# Substitutions in an antibody Fv designed against a Rhodobacterales antibiotic biosynthesis monooxygenase

Target sequence: MYARITPYKMKPGSKDAAMKIMDKLKDQIMALPGQHSFLNVLDDKAGSGYVVSTTELSETSPETAEKIKGLWANFASYIEGQPQAHSFEVLADWKR

Starting Fv, with each chain numbered sequentially: VH: EVQLVESGGGLIQPGGSLRLSCAASGLTLSNYDMSWVRQAPGKGLEWVSVLYTGGFTRYAGSVKGRFTISRDNSKNTLYLQMNSLRAEDTAVYYCARDGMFHQFDVWGQGTTVTVSS VL: DIQMTQSPSSLSASVGDRVTITCRASQSVDDFLNWYQQKPGKAPKLLIYATKNLQSGVPSRFSGSGSGTDFTLTISSLQPEDFATYYCQQVGSKGPRTFGPGTKVDIK

Structure prediction before any mutation:
């Protein structure tokens, strides 16, 4: 199990609009090859957030990489700068 | 300051080979998708190739099988190996950062390749 | 492949004029269209990404609009440094990144 973690900075006042877009994209996100879970967290006062996506695949195909870029592009008006994803191996994933 | 500097262009005969380099400073190349874009004399822009952060590559149909994009992380340098060069490969070659929103937001100044007998 | 066209291919305008450049895709690219400026002997420079978002450091006189197949770059008041060729670029979900043929803007 692997994780992609993307820190991002949200433009002020964009939370509600971004949440509506994210709800519309749920099926596309969860249909990504190997997609296991998706968590998006935001400190709205600071505008700092993280997307944590877990996948069974250690590598992302070119086709999947283009789809991920296309999904992020829907948020271009609400995000500051260029978010940068980082890849991790999941060492533990405990749920109640 | 983020900077990309291309080198390795020159005059070459058809059928020859050439390797272009793109040295980066102010950014770590392995953290970004990187592309080559070319411009023939008096013509528009043509995307050539992309190297994804995950190591996969894509090529324009006009160069597939002849060109190879690669990266040396220890030197923070992107490469374009060009084999079986043709007259229509004559262009200024740019390296560019291929952003998360599909935009080329950082460009080098280009290096010129001329393929002529 | 998606073919891109730009109109006009060239234009002449005076400093202070409002300039409009259009870009058309052969099929919908949603909002995934970028604009670049290129001056002679220089590398292209990103102006606008995802149809309407102004790149950092680009003057506010530049703006973009449109959706689907039809897109517009507007310069609200042309300045002497705006003489250049302008390229649109589609970046839709379907593979290669395609540029338009360019629009040359000359001063009168």
């Amino acid at each position: 199990m692997y994780a992609r973690i993307t820190p991002y900075k949200m433009k002020p006042g964009s939370k509600d609009a971004a949440m509506k877009i994210m709800d519309k994209l749920k099926d596309q996100i969860m249909a990504l090859p190997g997609q296991h879970s998706f968590l998006n967290v935001l400190d709205d006062k600071a505008g700092s957030g993280y997307v944590v996506s877990t996948t069974e695949l250690s590598e992302t195909s070119p086709e999947t990489a283009e789809k991920i870029k296309g999904l992020w592009a829907n948020f271009a008006s609400y995000i500051e700068g260029q978010p940068q994803a980082h890849s991790f191996e999941v060492l533990a994933d405990w749920k109640r | 300051e983020v900077q990309l500097v291309e080198s390795g262009g020159g005059l070459i005969q058809p059928g020859g080979s050439l390797r272009l380099s793109c040295a980066a400073s102010g950014l770590t190349l392995s953290n970004y998708d990187m592309s080559w874009v070319r411009q023939a004399p008096g013509k528009g822009l043509e995307w050539v190739s992309v190297l994804y952060t995950g190591g996969f590559t894509r090529y324009a149909g006009s160069v597939k099988g002849r060109f190879t994009i690669s990266r040396d992380n220890s030197k923070n340098t992107l490469y374009l190996q060009m084999n079986s060069l043709r007259a229509e490969d004559t262009a200024v070659y740019y390296c560019a950062r291929d952003g998360m929103f599909h935009q080329f937001d950082v460009w080098g100044q280009g290096t010129t390749v001329t393929v002529s007998s | 492949d998606i073919q891109m066209t730009q109109s006009p291919s060239s234009l002449s305008a005076s400093v202070g004029d409002r300039v409009t450049i259009t870009c058309r895709a052969s099929q919908s690219v949603d909002d995934f269209l970028n604009w670049y400026q290129q001056k002679p002997g220089k590398a292209p420079k990103l102006l606008i990404y995802a149809t309407k978002n102004l790149q950092s450091g680009v003057p506010s006189r530049f703006s973009g609009s449109g959706s689907g197949t039809d897109f517009t770059l507007t310069i609200s008041s042309l300045q002497p440094e705006d003489f250049a060729t302008y390229y649109c670029q589609q970046v839709g979900s379907k593979g290669p990144r395609t540029f338009g043929p360019g629009t040359k803007v000359d001063i009168k």

All structures and outcomes below are computational predictions, and none has been tested experimentally.

## Round 1: heavy G99A and heavy D105E

Given heavy G99A and heavy D105E, the variant is expected to bind far more weakly than the starting design. In CDR-H3, heavy G99 makes a backbone hydrogen bond to target K69, while heavy D105 only grazes target Q82. The variant cannot be placed reliably on the target. The loop may need glycine's flexibility, but the two substitutions cannot be separated. Neither is kept.

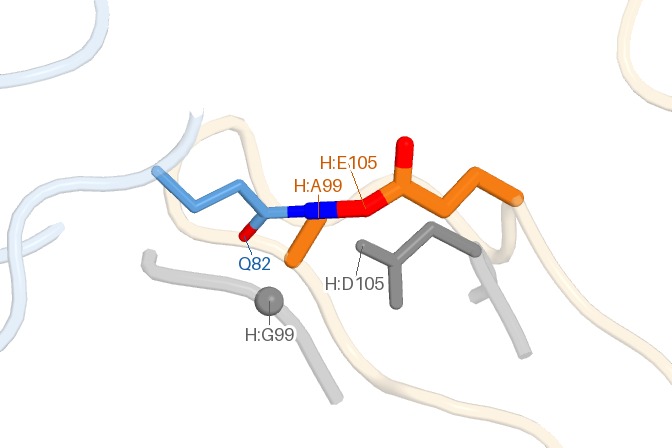
Heavy G99A and heavy D105E with target Q82, showing old side chains in gray, new ones in orange and target residues in blue. These views use one predicted model apiece and draw its polar contacts as dashes; the discussion ignores those that don't recur across predictions.

## Round 2: light N53K

For light N53K, the predicted verdict is a large loss. Light N53, in CDR-L2, rests against target S77 and hydrogen-bonds to it, whereas the lysine variant has no dependable binding mode. A short, neutral amide probably suits this site better, and lysine may also be repelled by nearby target K11. Asparagine stays.

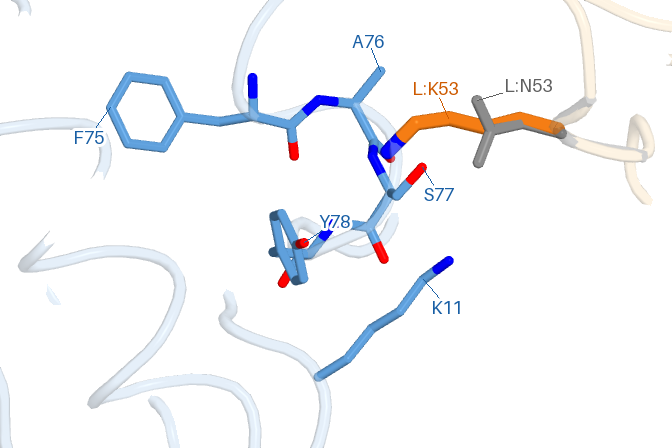
Light N53K laid onto the earlier design's pose, with target K11, F75, A76, S77 and Y78.

## Round 3: heavy R58G

When heavy R58G is introduced, the modelled complex is weaker. Heavy R58, in CDR-H2, forms a salt bridge with target E63. Glycine offers neither charge nor reach toward this acidic patch, which plausibly explains the loss, although the variant's placement is uncertain. Arginine is retained.

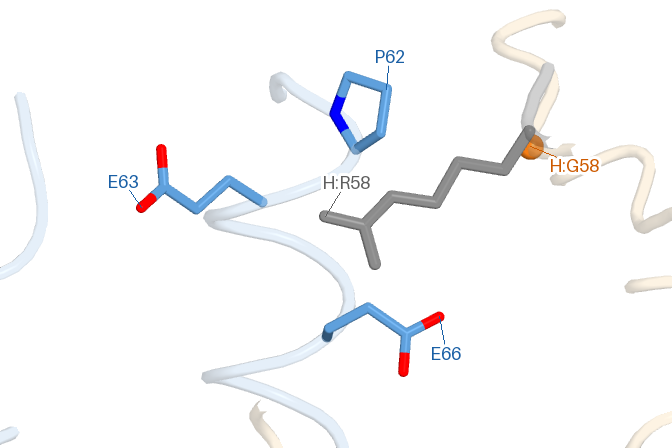
Heavy R58G with target P62, E63 and E66.

## Round 4: heavy N31G and heavy G99D

Here heavy N31G and heavy G99D are examined, and predicted binding is greatly diminished. Heavy N31, in CDR-H1, lies against target Q84, and heavy G99 supplies the backbone bond to target K69. No trustworthy arrangement emerges for the variant. Replacing heavy G99 again accompanies a loss, but removal of the asparagine side chain could also be responsible. Both are discarded.

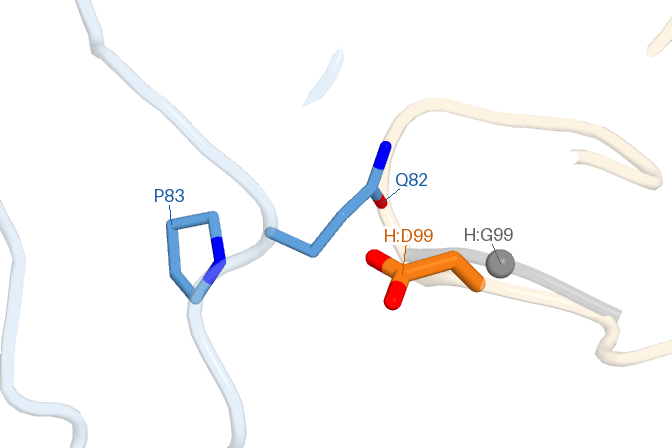
Heavy G99D with target Q82 and P83.

## Round 5: heavy F56G and heavy Q103Y

With heavy F56G and heavy Q103Y, the variant is expected to surpass the starting design. Heavy F56, in CDR-H2, covers target E59 through P62, while glycine merely brushes P62. In CDR-H3, heavy Q103 hydrogen-bonds to target Q82. Tyrosine instead lies against Q82, bonds to it through its own backbone and adds a hydrogen bond to the backbone of target G81.

Elsewhere, heavy D98 trades its bonds with target K69 for a backbone bond to target Q84, and heavy R58 settles against target E66. A closer fit to the target loop around Q82 may outweigh the lost phenylalanine surface, though neither substitution can be credited alone. Both enter the working design.

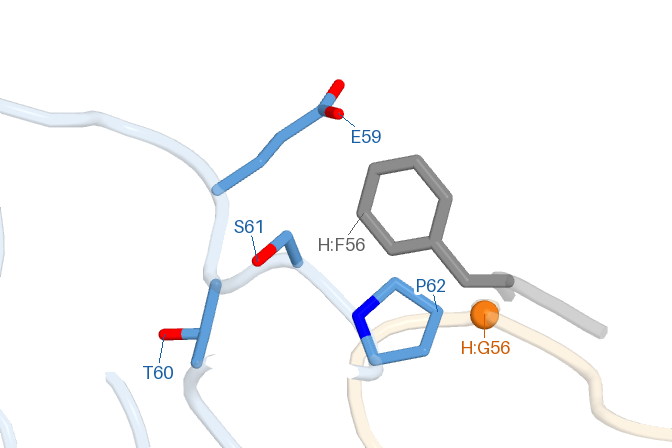
Heavy F56G with target E59, T60, S61 and P62.

## Round 6: heavy Y103P and light F32Y

Heavy Y103P and light F32Y together receive a predicted verdict of a loss. Proline, which has no backbone NH, gives up the contacts of heavy Y103 with target G81 and Q82. In CDR-L1, tyrosine keeps the contact of light F32 with target A73 but not with N74. The proline is the likelier cause, although this pair does not isolate it. The working design is unchanged.

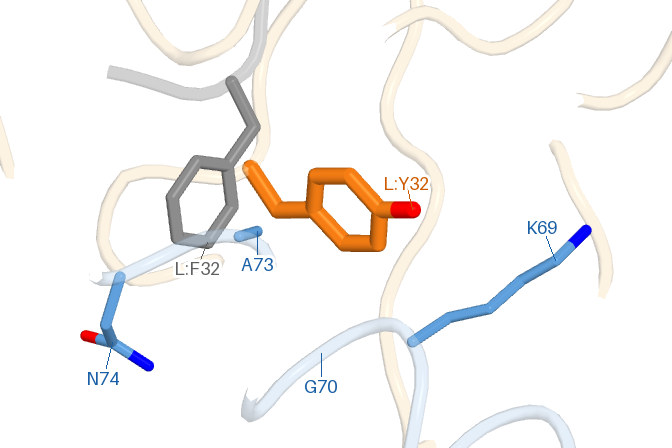
Light F32Y with target K69, G70, A73 and N74.

## Round 7: heavy Y52P and heavy F101Y

When heavy Y52P and heavy F101Y are introduced, the complex is predicted to be much weaker. Heavy Y52, in CDR-H2, lies along target P62, A65, E66 and K69 and hydrogen-bonds to E66. Heavy F101, in CDR-H3, occupies a largely nonpolar site formed by target W72, A73, A76, I79, Q82 and P83. The variant's position is unresolved. Proline removes a ring and may distort its loop, while tyrosine may bury an unpaired hydroxyl. Either could be costly, and neither is kept.

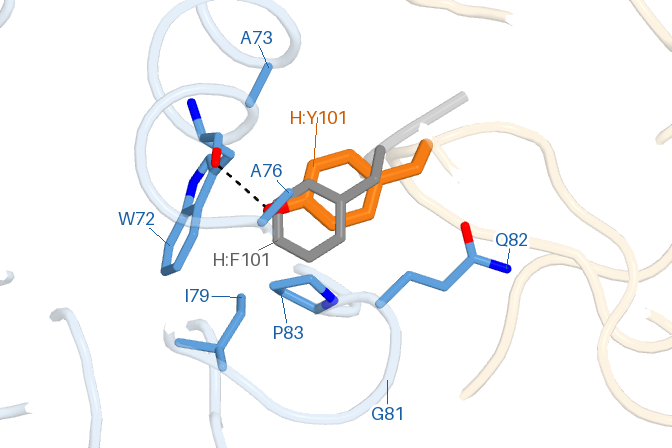
Heavy F101Y with target W72, A73, A76, I79, G81, Q82 and P83.

## Round 8: heavy M100W and light R97Y

This round examines heavy M100W and light R97Y, which sharply reduce predicted binding. Heavy M100, in CDR-H3, fits against target K69, W72 and P83. Light R97, in CDR-L3, forms a salt bridge with target E66, despite sitting near the like charge of K69. The variant yields no reliable complex. Rigid tryptophan may not fit where flexible methionine does, and tyrosine cannot form the salt bridge, but their shares of the loss are unknown. Both are dropped.

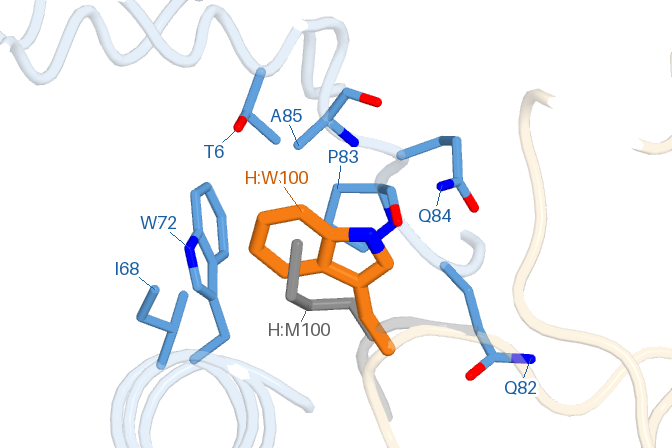
Heavy M100W with target T6, I68, W72, Q82, P83, Q84 and A85.

## Round 9: heavy H102N

Given heavy H102N, the variant is expected to bind better than the working design. Heavy H102, in CDR-H3, hydrogen-bonds to target E66, leans on target K69 and makes a backbone bond to target Q82. Asparagine preserves those bonds and adds one to K69, while heavy M100 gains contact with target A85. An amide can donate to glutamate and accept from lysine at once, which likely suits these neighbors on the target helix. The substitution is carried forward.

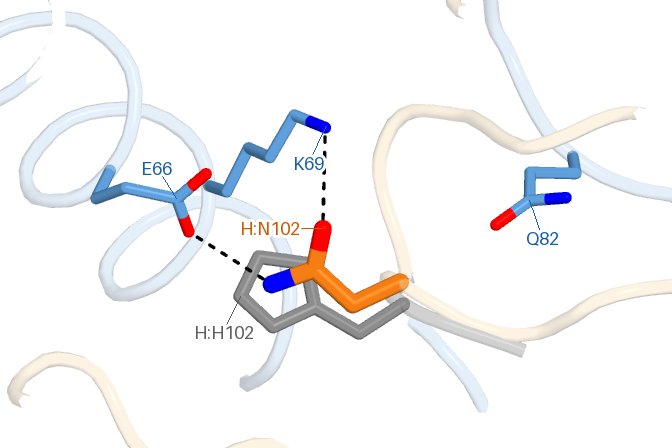
Heavy H102N with target E66, K69 and Q82.

## Round 10: light Y49D

For light Y49D, the predicted verdict is neutral. Light Y49, a framework residue, rests on target A76, which aspartate scarcely reaches. Light N53 loses its hydrogen bond to target S77, and light F32 gains contact with target N74. The ring appears dispensable at this edge of the interface, but aspartate brings no advantage, so tyrosine remains.

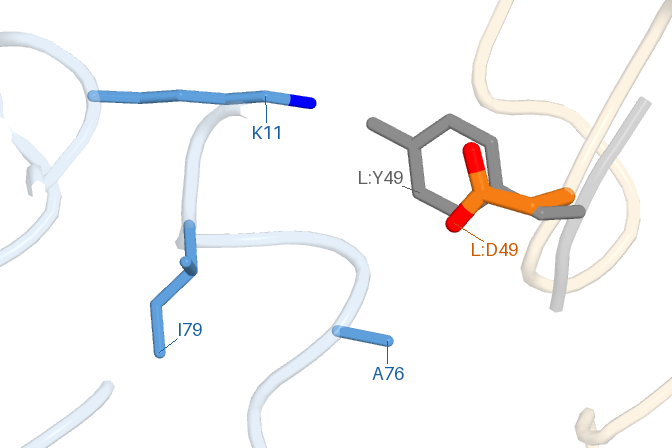
Light Y49D with target K11, A76 and I79.

## Round 11: heavy D33E

When heavy D33E is introduced, the modelled complex is tighter. At this CDR-H1 position, both acids form a salt bridge with target K69 and a backbone hydrogen bond to target Q84. Elsewhere, heavy Y52 loses packing against target E66, and heavy M100 against target A85. The contacts therefore do not explain the gain, though the longer side chain may reach the lysine with less strain. Glutamate joins the working design.

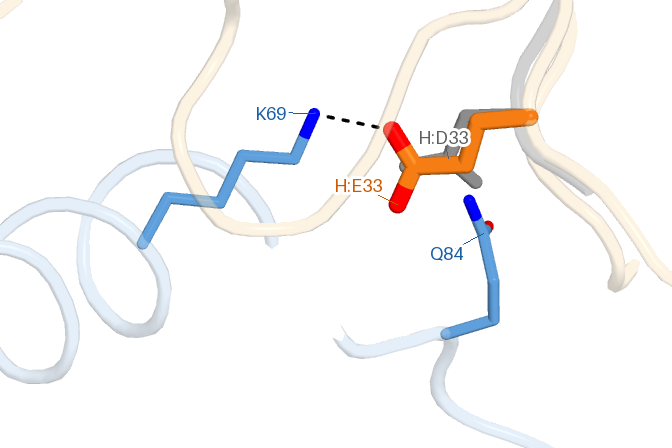
Heavy D33E with target K69 and Q84.

## Round 12: heavy Y103T

Here heavy Y103T is examined, and predicted binding falls steeply. Threonine still touches and hydrogen-bonds to target Q82, but lacks tyrosine's bond to the backbone of target G81 and its main-chain bond to Q82. Heavy E33 also loses its bond to target Q84, and heavy T53 its bond to target A85. Tyrosine's reach thus seems to help seat the Fv along this whole loop, and it is retained.

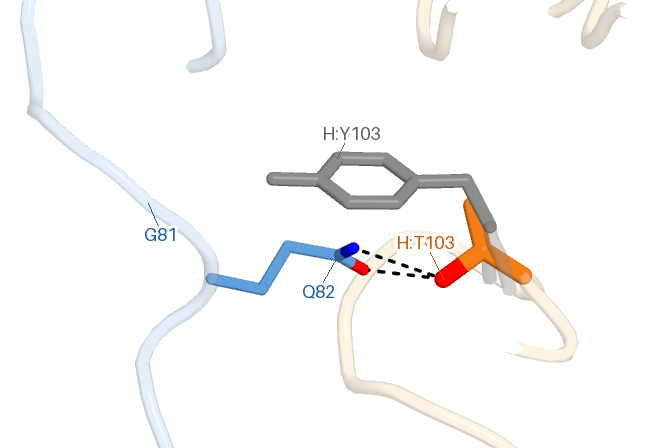
Heavy Y103T with target G81 and Q82.

## Round 13: heavy Y103P

With heavy Y103P alone, the variant is expected to fall far short of the working design. Proline makes no lasting contact with the target, so the bonds to G81 and Q82 disappear, along with those from heavy E33 and heavy T53 to target Q84 and A85. This supports the suspicion from round 6, now on an updated background. Tyrosine stays.

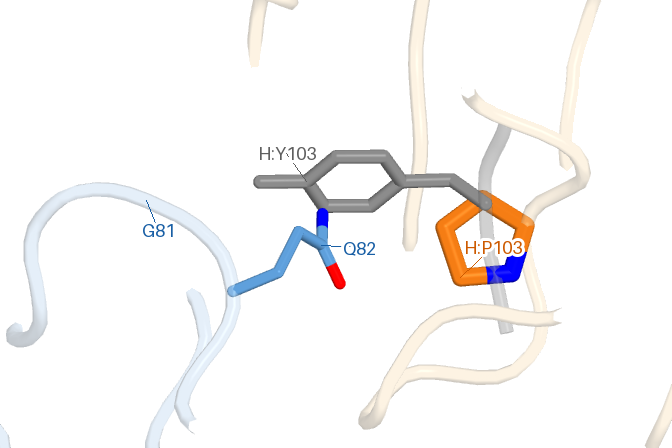
Heavy Y103P with target G81 and Q82.

## Round 14: heavy Y32L and heavy F101V

The predicted verdict on heavy Y32L and heavy F101V is a loss. In CDR-H1, leucine touches target Q84 as tyrosine does. Valine keeps much of the footprint of heavy F101 but no longer reaches target A73 or I79, and heavy N102 loses its bond to target E66. An underfilled nonpolar site is a plausible cause, though leucine may contribute. Neither is adopted.

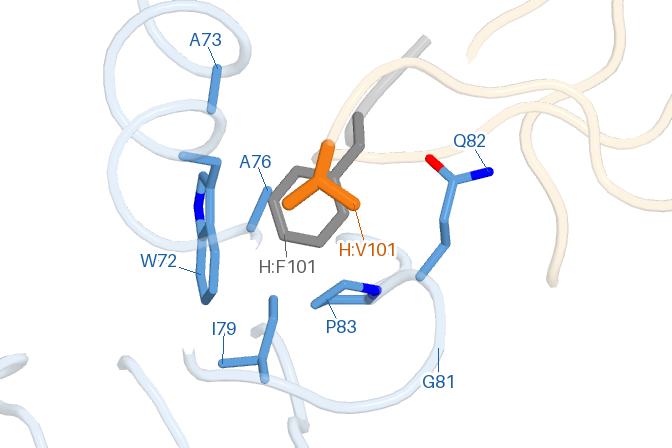
Heavy F101V with target W72, A73, A76, I79, G81, Q82 and P83.

## Round 15: heavy G99N and light G95N

When heavy G99N and light G95N are introduced, the predicted complex is much weaker. Heavy N99 keeps the backbone bond to target K69 and adds contact with target Q82, but the bonds from heavy E33 and heavy T53 to target Q84 and A85 are lost. Light position 95, in CDR-L3, has no persistent target contact with either residue. A side chain at heavy 99 may shift the fit, although a change in CDR-L3 shape is also possible. Both glycines remain.

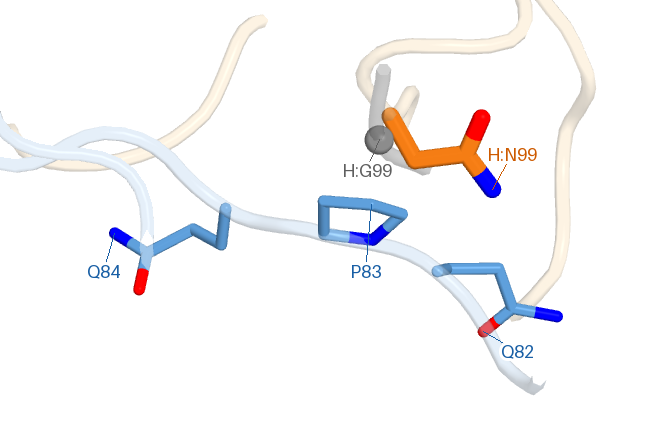
Heavy G99N with target Q82, P83 and Q84.

## Round 16: heavy N102H

This round examines the reversion heavy N102H, which strongly diminishes predicted binding. Histidine keeps the bonds to target E66 and Q82 and still lies against target K69, but no longer hydrogen-bonds to it. The result mirrors round 9 and strengthens the inference that bridging E66 and K69 matters. Asparagine is kept.

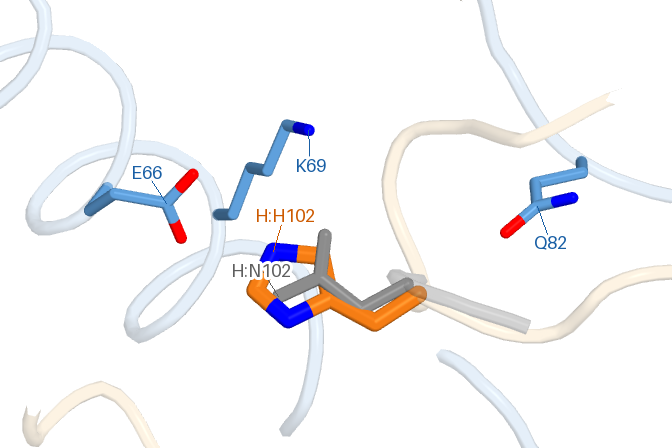
Heavy N102H with target E66, K69 and Q82.

## Round 17: heavy Y103T and light N53Y

Given heavy Y103T and light N53Y, the variant is expected to bind far less well than the working design. Threonine hydrogen-bonds to target Q82 but again misses G81. Light Y53 stays against target S77 without the hydrogen bonds that asparagine makes to target K11 and S77. Because heavy Y103T alone produces a large loss, the effect of light N53Y is unclear. Both are set aside.

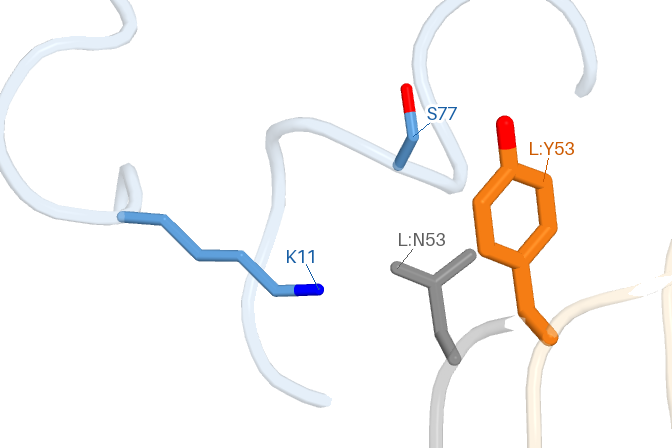
Light N53Y with target K11 and S77.

## Round 18: heavy F101H

For heavy F101H, the predicted verdict is a large loss. Histidine keeps most of phenylalanine's contacts and adds hydrogen bonds to the backbones of target W72 and G81. However, it loses target A73, and the bonds from heavy E33 and heavy T53 to target Q84 and A85 disappear. The new bonds probably fail to repay the cost of burying a polar ring in a nonpolar site. Phenylalanine stays.

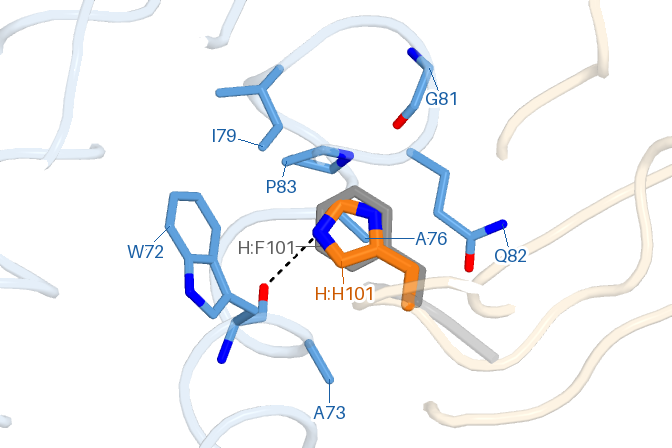
Heavy F101H with target W72, A73, A76, I79, G81, Q82 and P83.

## Final design

The best design overall carries heavy D33E, F56G, H102N and Q103Y, with the light chain unchanged. It is predicted to bind far better than the starting Fv, and its interface is modelled with confidence.

Final sequence: VH: EVQLVESGGGLIQPGGSLRLSCAASGLTLSNYEMSWVRQAPGKGLEWVSVLYTGGGTRYAGSVKGRFTISRDNSKNTLYLQMNSLRAEDTAVYYCARDGMFNYFDVWGQGTTVTVSS VL: DIQMTQSPSSLSASVGDRVTITCRASQSVDDFLNWYQQKPGKAPKLLIYATKNLQSGVPSRFSGSGSGTDFTLTISSLQPEDFATYYCQQVGSKGPRTFGPGTKVDIK

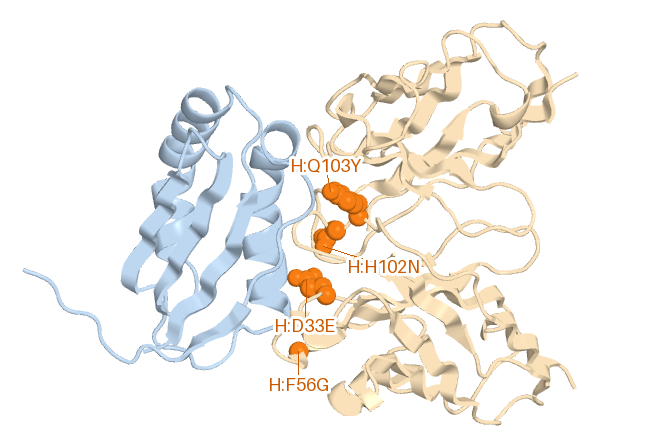
The final complex, with the target in pale blue, the binder in pale orange and the side chains that differ from the start as orange spheres.

## What the predictions favor

The predictions favor a CDR-H3 that engages both the target helix bearing E66, K69 and W72 and the target loop from G81 to A85. Heavy 101 prefers a large nonpolar ring, with phenylalanine filling the site around target W72, A73, A76, I79 and P83. Heavy 102 prefers an amide that bridges target E66 and K69, and heavy 103 a tyrosine that reaches target G81 and Q82. Heavy G99 and M100 are best left intact, although both are replaced only in paired substitutions.

Around this core, glutamate is favored at heavy 33 opposite target K69, arginine at heavy 58 by the target's acidic patch, and asparagine at light 53 beside target K11 and S77. Heavy Y52 and light R97 also engage target E66, but neither is tested alone. The rings at heavy 56 and light 49 appear less important.

The predictions argue against polar or small residues at heavy 101, histidine at heavy 102, threonine or proline at heavy 103, and lysine at light 53. Extra hydrogen bonds are not enough in themselves, since they can accompany a predicted loss when the hold on target Q84 and A85 slips.